# Mutating a nanobody against cytidine deaminase

The target was cytidine deaminase: MATTDLIELAIETSKQAYVPYSHFPVGAVLVAKDGNIYTGVNIENASYPLTNCGERTAIFKAVSEGQREFSELIVYGQTEKPISPCGACRQVMVEFFEQDLKVTLVAKDKSTVEMTVGELLPYSFTDLN

The starting nanobody, numbered sequentially rather than by an antibody scheme, was: QVQLVESGGGLVQAGDSLRLACAASGITVRDYLIGWFRQAPGKEREYIARIDSKDGSPYYADSVKGRYTISRDNAKNTAYLQMNSLKPEDTANYYCAALEIRKDTNSGGYKMYWGQGTQVTVSS

Computed backbone of the complex, before any changes:
């Protein structure tokens, strides 16, 4: 299970979300294998296809800084059941993460579900040929 | 002023055990996520263990799982890393760190405090 401290960081992170349209803040905490921490929030756009999810914000920050190896991802949203990442975020996860990387999904009441990347997107699209 | 000071490193033989200590001042270790990291020459830093501030739950990287144990002694304000069955591949400078959750926007919601490191060398 993810550490309680990292879950609290995801909750605190979510308060920085830019969500004027949905009013639904999401906070993500990505831990690299070197121990660097990358936080992300959802950043909405009036043109919804341009919206960037909290998970992708954290991943793109880390990758743009040169990170390629990760140990875990925590995602928090104010949902009744542990938050479910959208399909686009799952596809981004399989691009950069090992199949067995732990993803901790956190609900409003702090209840959690832990899944691997492979469980989140089984039989994933990874080969253009 | 936050200080983390590692100690307990040294030269040991393969198969030996060693216990590292991380003595803290300026913070109370009970209140912080404490982690251990290592860096071998020419390699990237590796995150190897942490202990949760609230319930003391540990995490270990696969490279050390089953051989290393993280713990803390709140009365001594010190965290420990017990390293068993050491291998030459474990040779590295070992660092402890503490995670502070911050509410200010300029820090991204957190700050890390780092020790200066203690060298562990494992000969074959």
């Amino acid at each position: 299970m993810a550490t309680t401290d990292l879950i609290e960081l995801a909750i605190e992170t979510s308060k920085q979300a830019y969500v004027p349209y949905s009013h639904f803040p999401v906070g993500a905490v990505l831990v690299a294998k070197d121990g660097n921490i990358y936080t992300g929030v959802n950043i909405e756009n009036a043109s919804y296809p341009l919206t960037n999810c909290g998970e992708r914000t954290a991943i793109f920050k880390a990758v743009s800084e040169g990170q390629r190896e990760f140990s875990e991802l925590i995602v928090y949203g104010q949902t009744e059941k542990p938050i479910s990442p959208c399909g686009a975020c799952r596809q981004v996860m399989v691009e950069f993460f090992e199949q067995d990387l732990k993803v901790t999904l956190v609900a409003k009441d702090k209840s959690t579900v832990e899944m691997t990347v492979g469980e989140l997107l089984p039989y994933s699209f990874t080969d253009l040929n | 002023q936050v200080q983390l000071v590692e100690s307990g490193g040294g030269l040991v033989q393969a198969g030996d055990s060693l216990r590292l200590a991380c003595a803290a001042s300026g913070i109370t270790v009970r209140d912080y996520l404490i982690g251990w990291f290592r860096q071998a020459p020419g390699k990237e830093r590796e995150y190897i263990a942490r202990i949760d501030s609230k319930d003391g739950s540990p995490y270990y990287a696969d490279s050390v799982k089953g051989r290393y144990t993280i713990s803390r002694d709140n009365a001594k304000n010190t965290a420990y890393l017990q390293m068993n069955s050491l291998k030459p591949e474990d040779t590295a400078n070992y660092y402890c760190a503490a995670l502070e959750i911050r509410k200010d926007t300029n820090s991204g919601g957190y700050k890390m405090y780092w020790g200066q490191g203690t060298q562990v060398t494992v000969s074959s």

All structures and binding outcomes below are computational predictions, and none was measured.

## Variant 1: I101V/R102Y/G109P

All three mutations fell in CDR3. Ile101 rested against target Glu8, Leu9 and Glu12, while Arg102 only grazed target Glu12 and Gly109 target Leu9. The variant ranked far worse than the starting sequence, which remained the parent. It could not be placed reliably on the target, so no contacts showed which mutation was responsible.

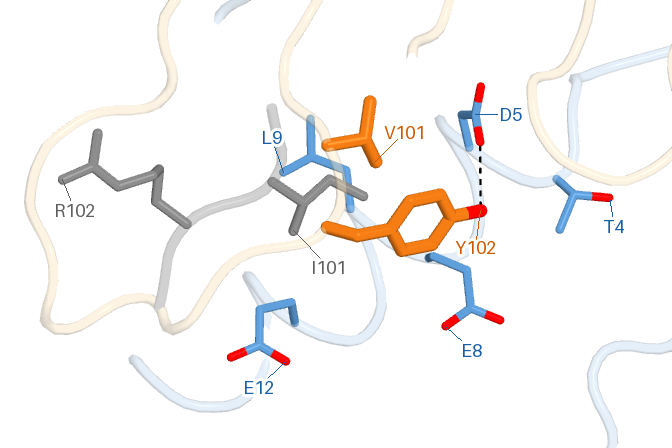
I101V and R102Y near target Thr4, Asp5, Glu8, Leu9 and Glu12, with old side chains in gray, new ones in orange and target residues in blue. Only one of the repeated predictions is pictured each time, with dashes for its possible hydrogen bonds; the description keeps to bonds found in a majority of the models.

## Variant 2: G109P

Here only Gly109, the CDR3 residue skimming target Leu9, was replaced. Predicted binding was greatly reduced, again with no dependable binding mode. Proline restricts backbone angles that glycine allows, so it may have distorted the loop in this sequence context.

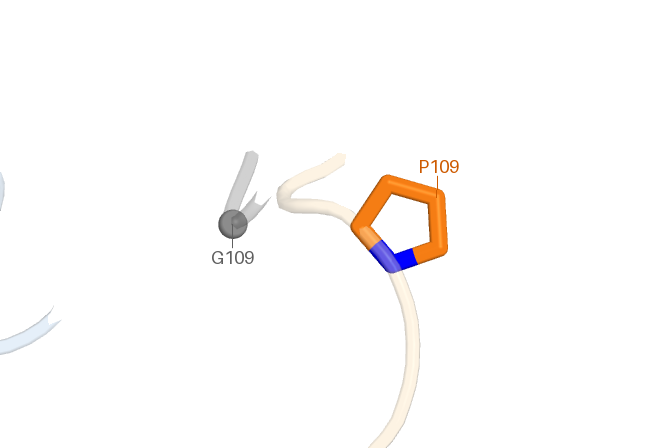
G109P, with the variant laid onto the parent's pose and no target residue close enough to draw.

## Variant 3: Y59S

Tyr59 in CDR2 made marginal contact with target Ser71. With serine there, the design ranked better and became the parent sequence.

Ser59 had no persistent target contact. Elsewhere, binder Asp52 gained a hydrogen bond to target Thr4, while framework Arg45 lost its bond to target Asn36 and framework Tyr47 came off target Val31 and Gly35. Removing the ring may have let the nanobody settle differently, though these mixed changes did not clearly explain the gain.

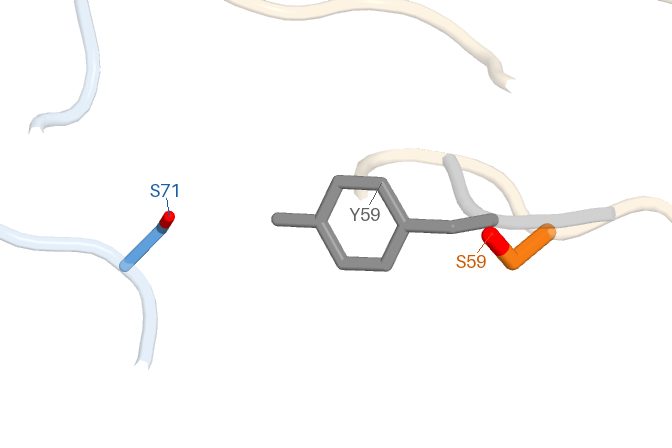
Y59S beside target Ser71.

## Variant 4: L99Q

Leu99 in CDR3 packed against Ile37 on a target strand. Glutamine made the modelled interaction much weaker. Gln99 still reached Ile37, but binder Leu33, Arg50 and Asp52 all lost their packing on target Thr3, despite some gains elsewhere. A polar amide was probably a poor partner for the hydrophobic isoleucine, even with the contact preserved.

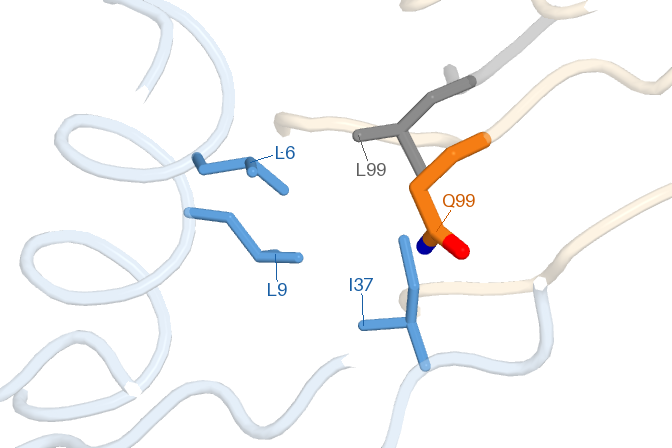
L99Q with target Leu6, Leu9 and Ile37.

## Variant 5: G108L

Gly108 in CDR3 lightly brushed Glu12, Thr13 and Gln16 on the target helix. The leucine variant was a poorer predicted binder. Leu108 had only a glancing contact with target Thr39, suggesting that the added bulk displaced the loop without finding a pocket.

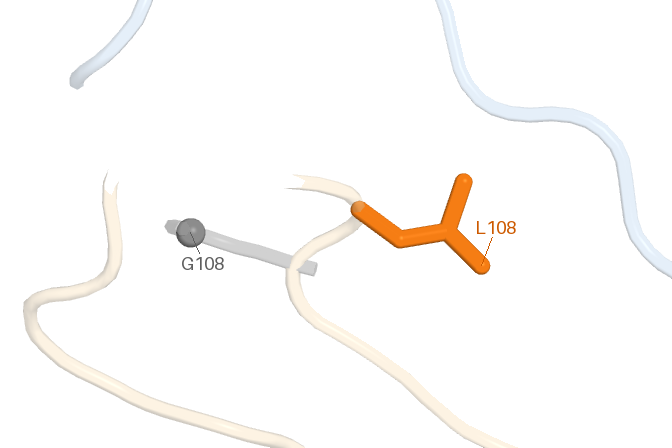
G108L, with the parent laid onto the new pose and no target residue close enough to draw.

## Variant 6: D52M

Asp52 in CDR2 lay against target Thr3 and Thr4 and hydrogen-bonded to the backbone and side chain of Thr4, close to the like-charged target Asp5. Methionine ranked far worse. It kept only the packing on Thr3. The charge repulsion was gone, but the lost hydrogen bonds apparently mattered more.

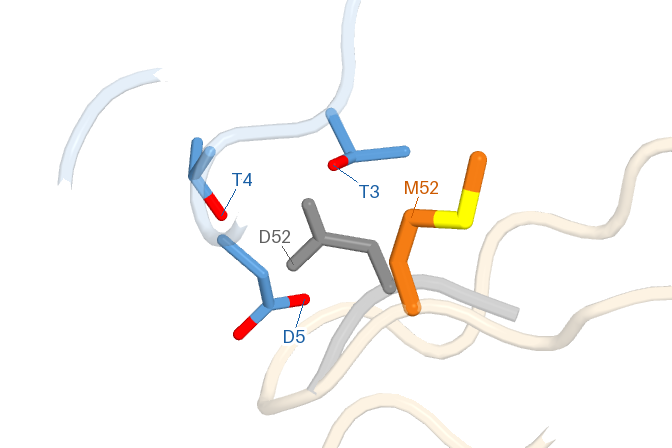
D52M with target Thr3, Thr4 and Asp5.

## Variant 7: L33H

Leu33 in CDR1 nestled against target Thr3, Asp5 and Leu6. Histidine sharply reduced predicted binding, and no trustworthy complex emerged. Its flat, polar ring may have been unable to reproduce leucine's hydrophobic fit at the start of the helix.

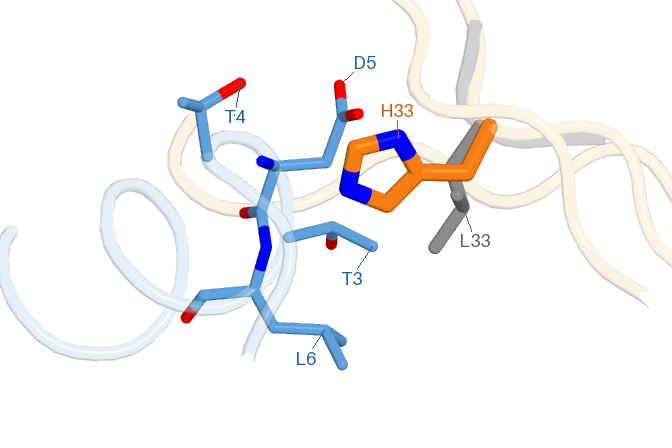
L33H, laid onto the parent's pose, with target Thr3, Thr4, Asp5 and Leu6.

## Variant 8: D52E

This mutation lengthened binder Asp52, which contacted target Thr3 and Thr4, by one methylene and kept its charge. Predicted binding improved, and D52E joined Y59S in the parent sequence.

Glu52 retained the Thr3 packing and the hydrogen bonds to Thr4, although it no longer packed on Thr4 and remained near target Asp5. The first turn of a helix exposes backbone NH groups that suit a carboxylate, which would also explain the methionine result. Glutamate added no contact, but may have reached that turn with better geometry.

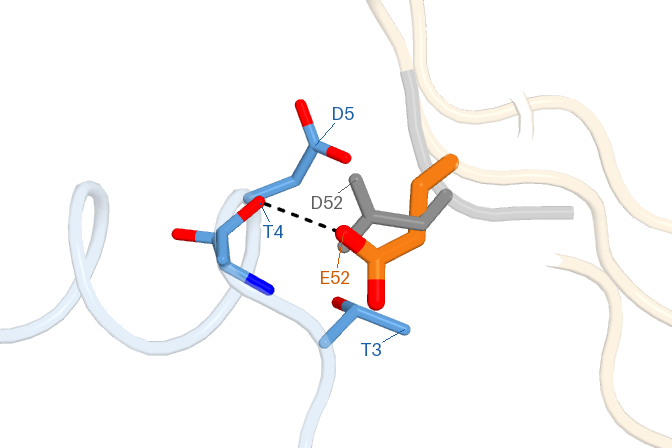
D52E with target Thr3, Thr4 and Asp5.

## Variant 9: E100R

Glu100 in CDR3 had no lasting contact with the target. Reversing its charge gave a much poorer predicted binder. Arg100 did not engage the target either, and the changes elsewhere were gains: binder Glu52 packed on target Thr4, and the backbone of binder Ser107 bonded to target Gln16. The contacts did not explain the drop.

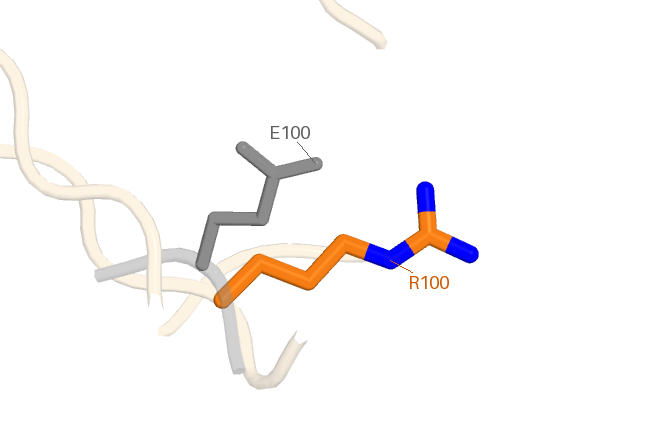
E100R, with no target residue close enough to draw.

## Variant 10: I101V/N106S/G109P

In the parent's CDR3, Ile101 spanned target Asp5, Glu8, Leu9 and Glu12, Asn106 had no regular partner, and Gly109 grazed target Leu9. The modelled interaction got far weaker.

Val101 packed only on Asp5, Ser106 just reached target Gln16, and Pro109 held no contact. Binder Lys103 also came off Glu12. The shorter valine plausibly covered too little of the helix, but its effect could not be separated from the others, especially as G109P had been harmful alone.

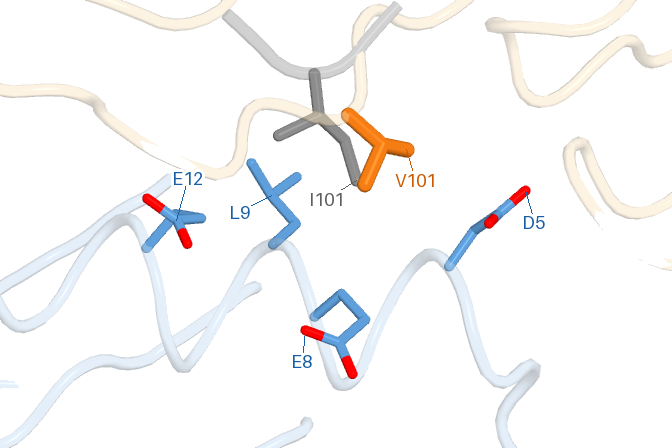
I101V with target Asp5, Glu8, Leu9 and Glu12.

## Variant 11: R102Y/G109P/M112Q

Of these CDR3 residues, Arg102 had no consistent target contact, Gly109 skimmed target Leu9, and Met112 brushed target Gly35 and Ile37. The combination ranked better, and all three mutations entered the parent sequence.

Tyr102 hydrogen-bonded to target Glu8 and lay against Glu12. Gln112 bonded to the backbone of Gly35 and Ile37 and packed on Ile37, while Pro109 had no stable partner. Binder Glu52 added packing on target Thr4 and Asp5 and a bond to the Asp5 backbone. In exchange, binder Tyr47 lost its backbone bond with target Lys33, and binder Arg50 lost its packing on target Thr3 and its salt bridge to Glu72.

R102Y and G109P had both appeared in variants that ranked far worse, making Gln112 a tempting explanation, since an amide pairs well with exposed strand backbone. However, no variant isolated M112Q, so the gain belonged to the set.

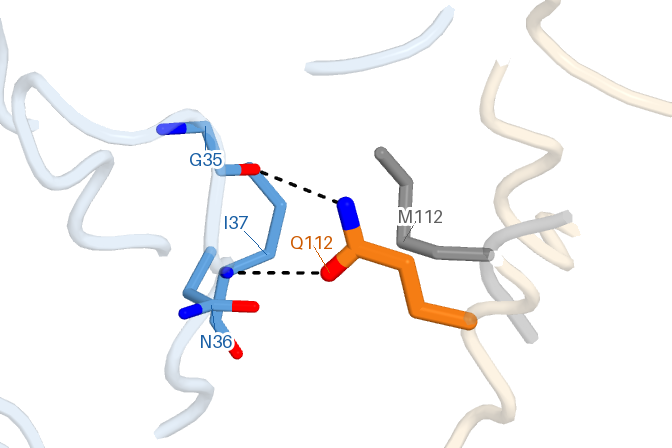
M112Q with target Gly35, Asn36 and Ile37.

## Variant 12: L33S/E52S/G108T

Binder Leu33 packed on target Asp5 and Leu6, binder Glu52 bonded to the backbone of target Thr4 and Asp5, and binder Gly108 grazed target Gln16. Predicted binding was reduced by a wide margin.

Ser33 touched and hydrogen-bonded to Asp5 but lost Leu6, Ser52 only brushed Thr4 and Asp5, and Thr108 had no lasting contact. Bonds from binder Lys103 to Gln16 and from binder Gln112 to the target Ile37 backbone also disappeared. The serines were probably too short, though any of the three mutations could have contributed.

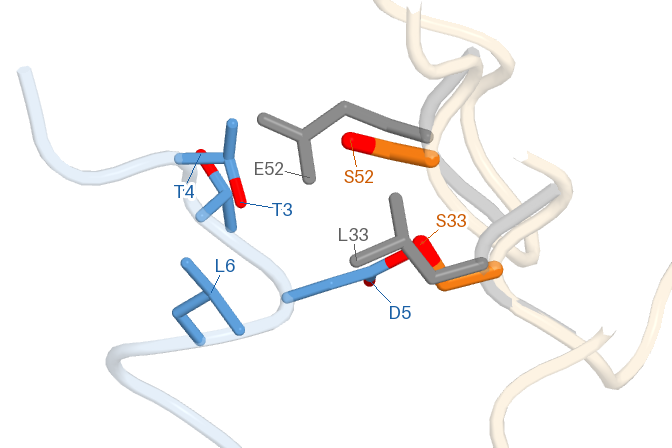
E52S and L33S with target Thr3, Thr4, Asp5 and Leu6.

## Variant 13: G108N

Gly108 in CDR3 sat just within reach of target Gln16. Asparagine ranked worse. It touched Gln16 just as faintly, binder Lys103 lost its hydrogen bond to that residue, and framework Glu44 came near the like-charged target Glu69. As with leucine, the result suggested that this loop position favored glycine's small size or flexibility.

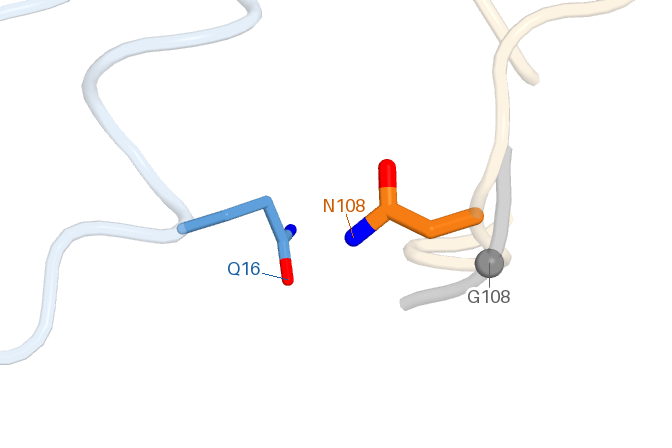
G108N beside target Gln16.

## Variant 14: Q112K

Gln112 in CDR3 hydrogen-bonded to the backbone of target Gly35 and Ile37 and leaned on Ile37. Lysine produced a far poorer predicted binder with no reliable placement. Glutamine's side chain both donates and accepts hydrogen bonds, whereas lysine's only donates and brings a charge that may have been costly to bury against the strand.

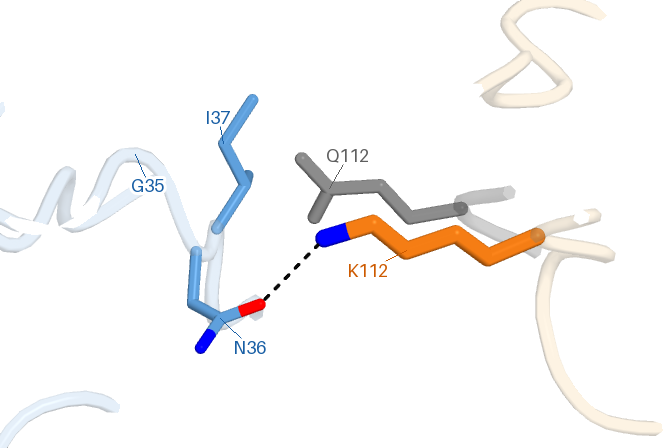
Q112K with target Gly35, Asn36 and Ile37.

## Variant 15: N106K

Asn106 in CDR3 made a glancing contact with target Gln16. Predicted binding was essentially unchanged, and the parent sequence was kept. Lys106 touched Gln16 equally lightly, consistent with a peripheral position that had room for a long, charged side chain.

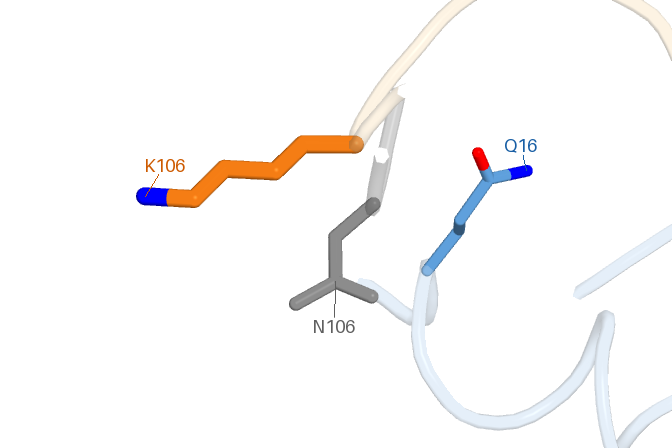
N106K beside target Gln16.

## The final design and what the target wants

The best design was variant 11, carrying Y59S/D52E/R102Y/G109P/M112Q. It ranked far better than the start and had a confidently predicted interface.

Its sequence was: QVQLVESGGGLVQAGDSLRLACAASGITVRDYLIGWFRQAPGKEREYIARIESKDGSPSYADSVKGRYTISRDNAKNTAYLQMNSLKPEDTANYYCAALEIYKDTNSGPYKQYWGQGTQVTVSS

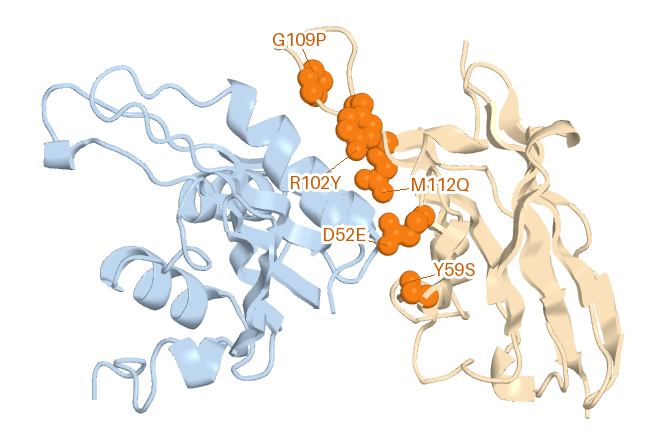
The whole final complex, with the target in pale blue, the binder in pale orange and side chains that differ from the start as orange spheres.

The predictions favored a binder that gripped both the target helix from Thr4 to Gln16 and the strand around Ile37. At the start of the helix, they preferred a carboxylate at binder position 52, ideally glutamate, with hydrophobic Leu33 alongside and Ser53 bonding to target Asp5. Farther along, binder Ile101, Tyr102 and Tyr110 covered the helix with large side chains, while Lys103 and Ser107 bonded to target Gln16.

At the strand, they favored hydrophobic Leu99 and the neutral amide of Gln112 on the binder. Framework Phe37, Arg45 and Trp114 contacted target Asp34 through Asn36, although these binder positions were never varied.

The predictions disfavored polar replacements at binder positions 33 and 99, loss of the carboxylate at 52, arginine at 100, side chains at 108 and lysine at 112. Valine at 101 appeared only in poorly ranked combinations, and proline at 109 was tolerated only alongside both Tyr102 and Gln112.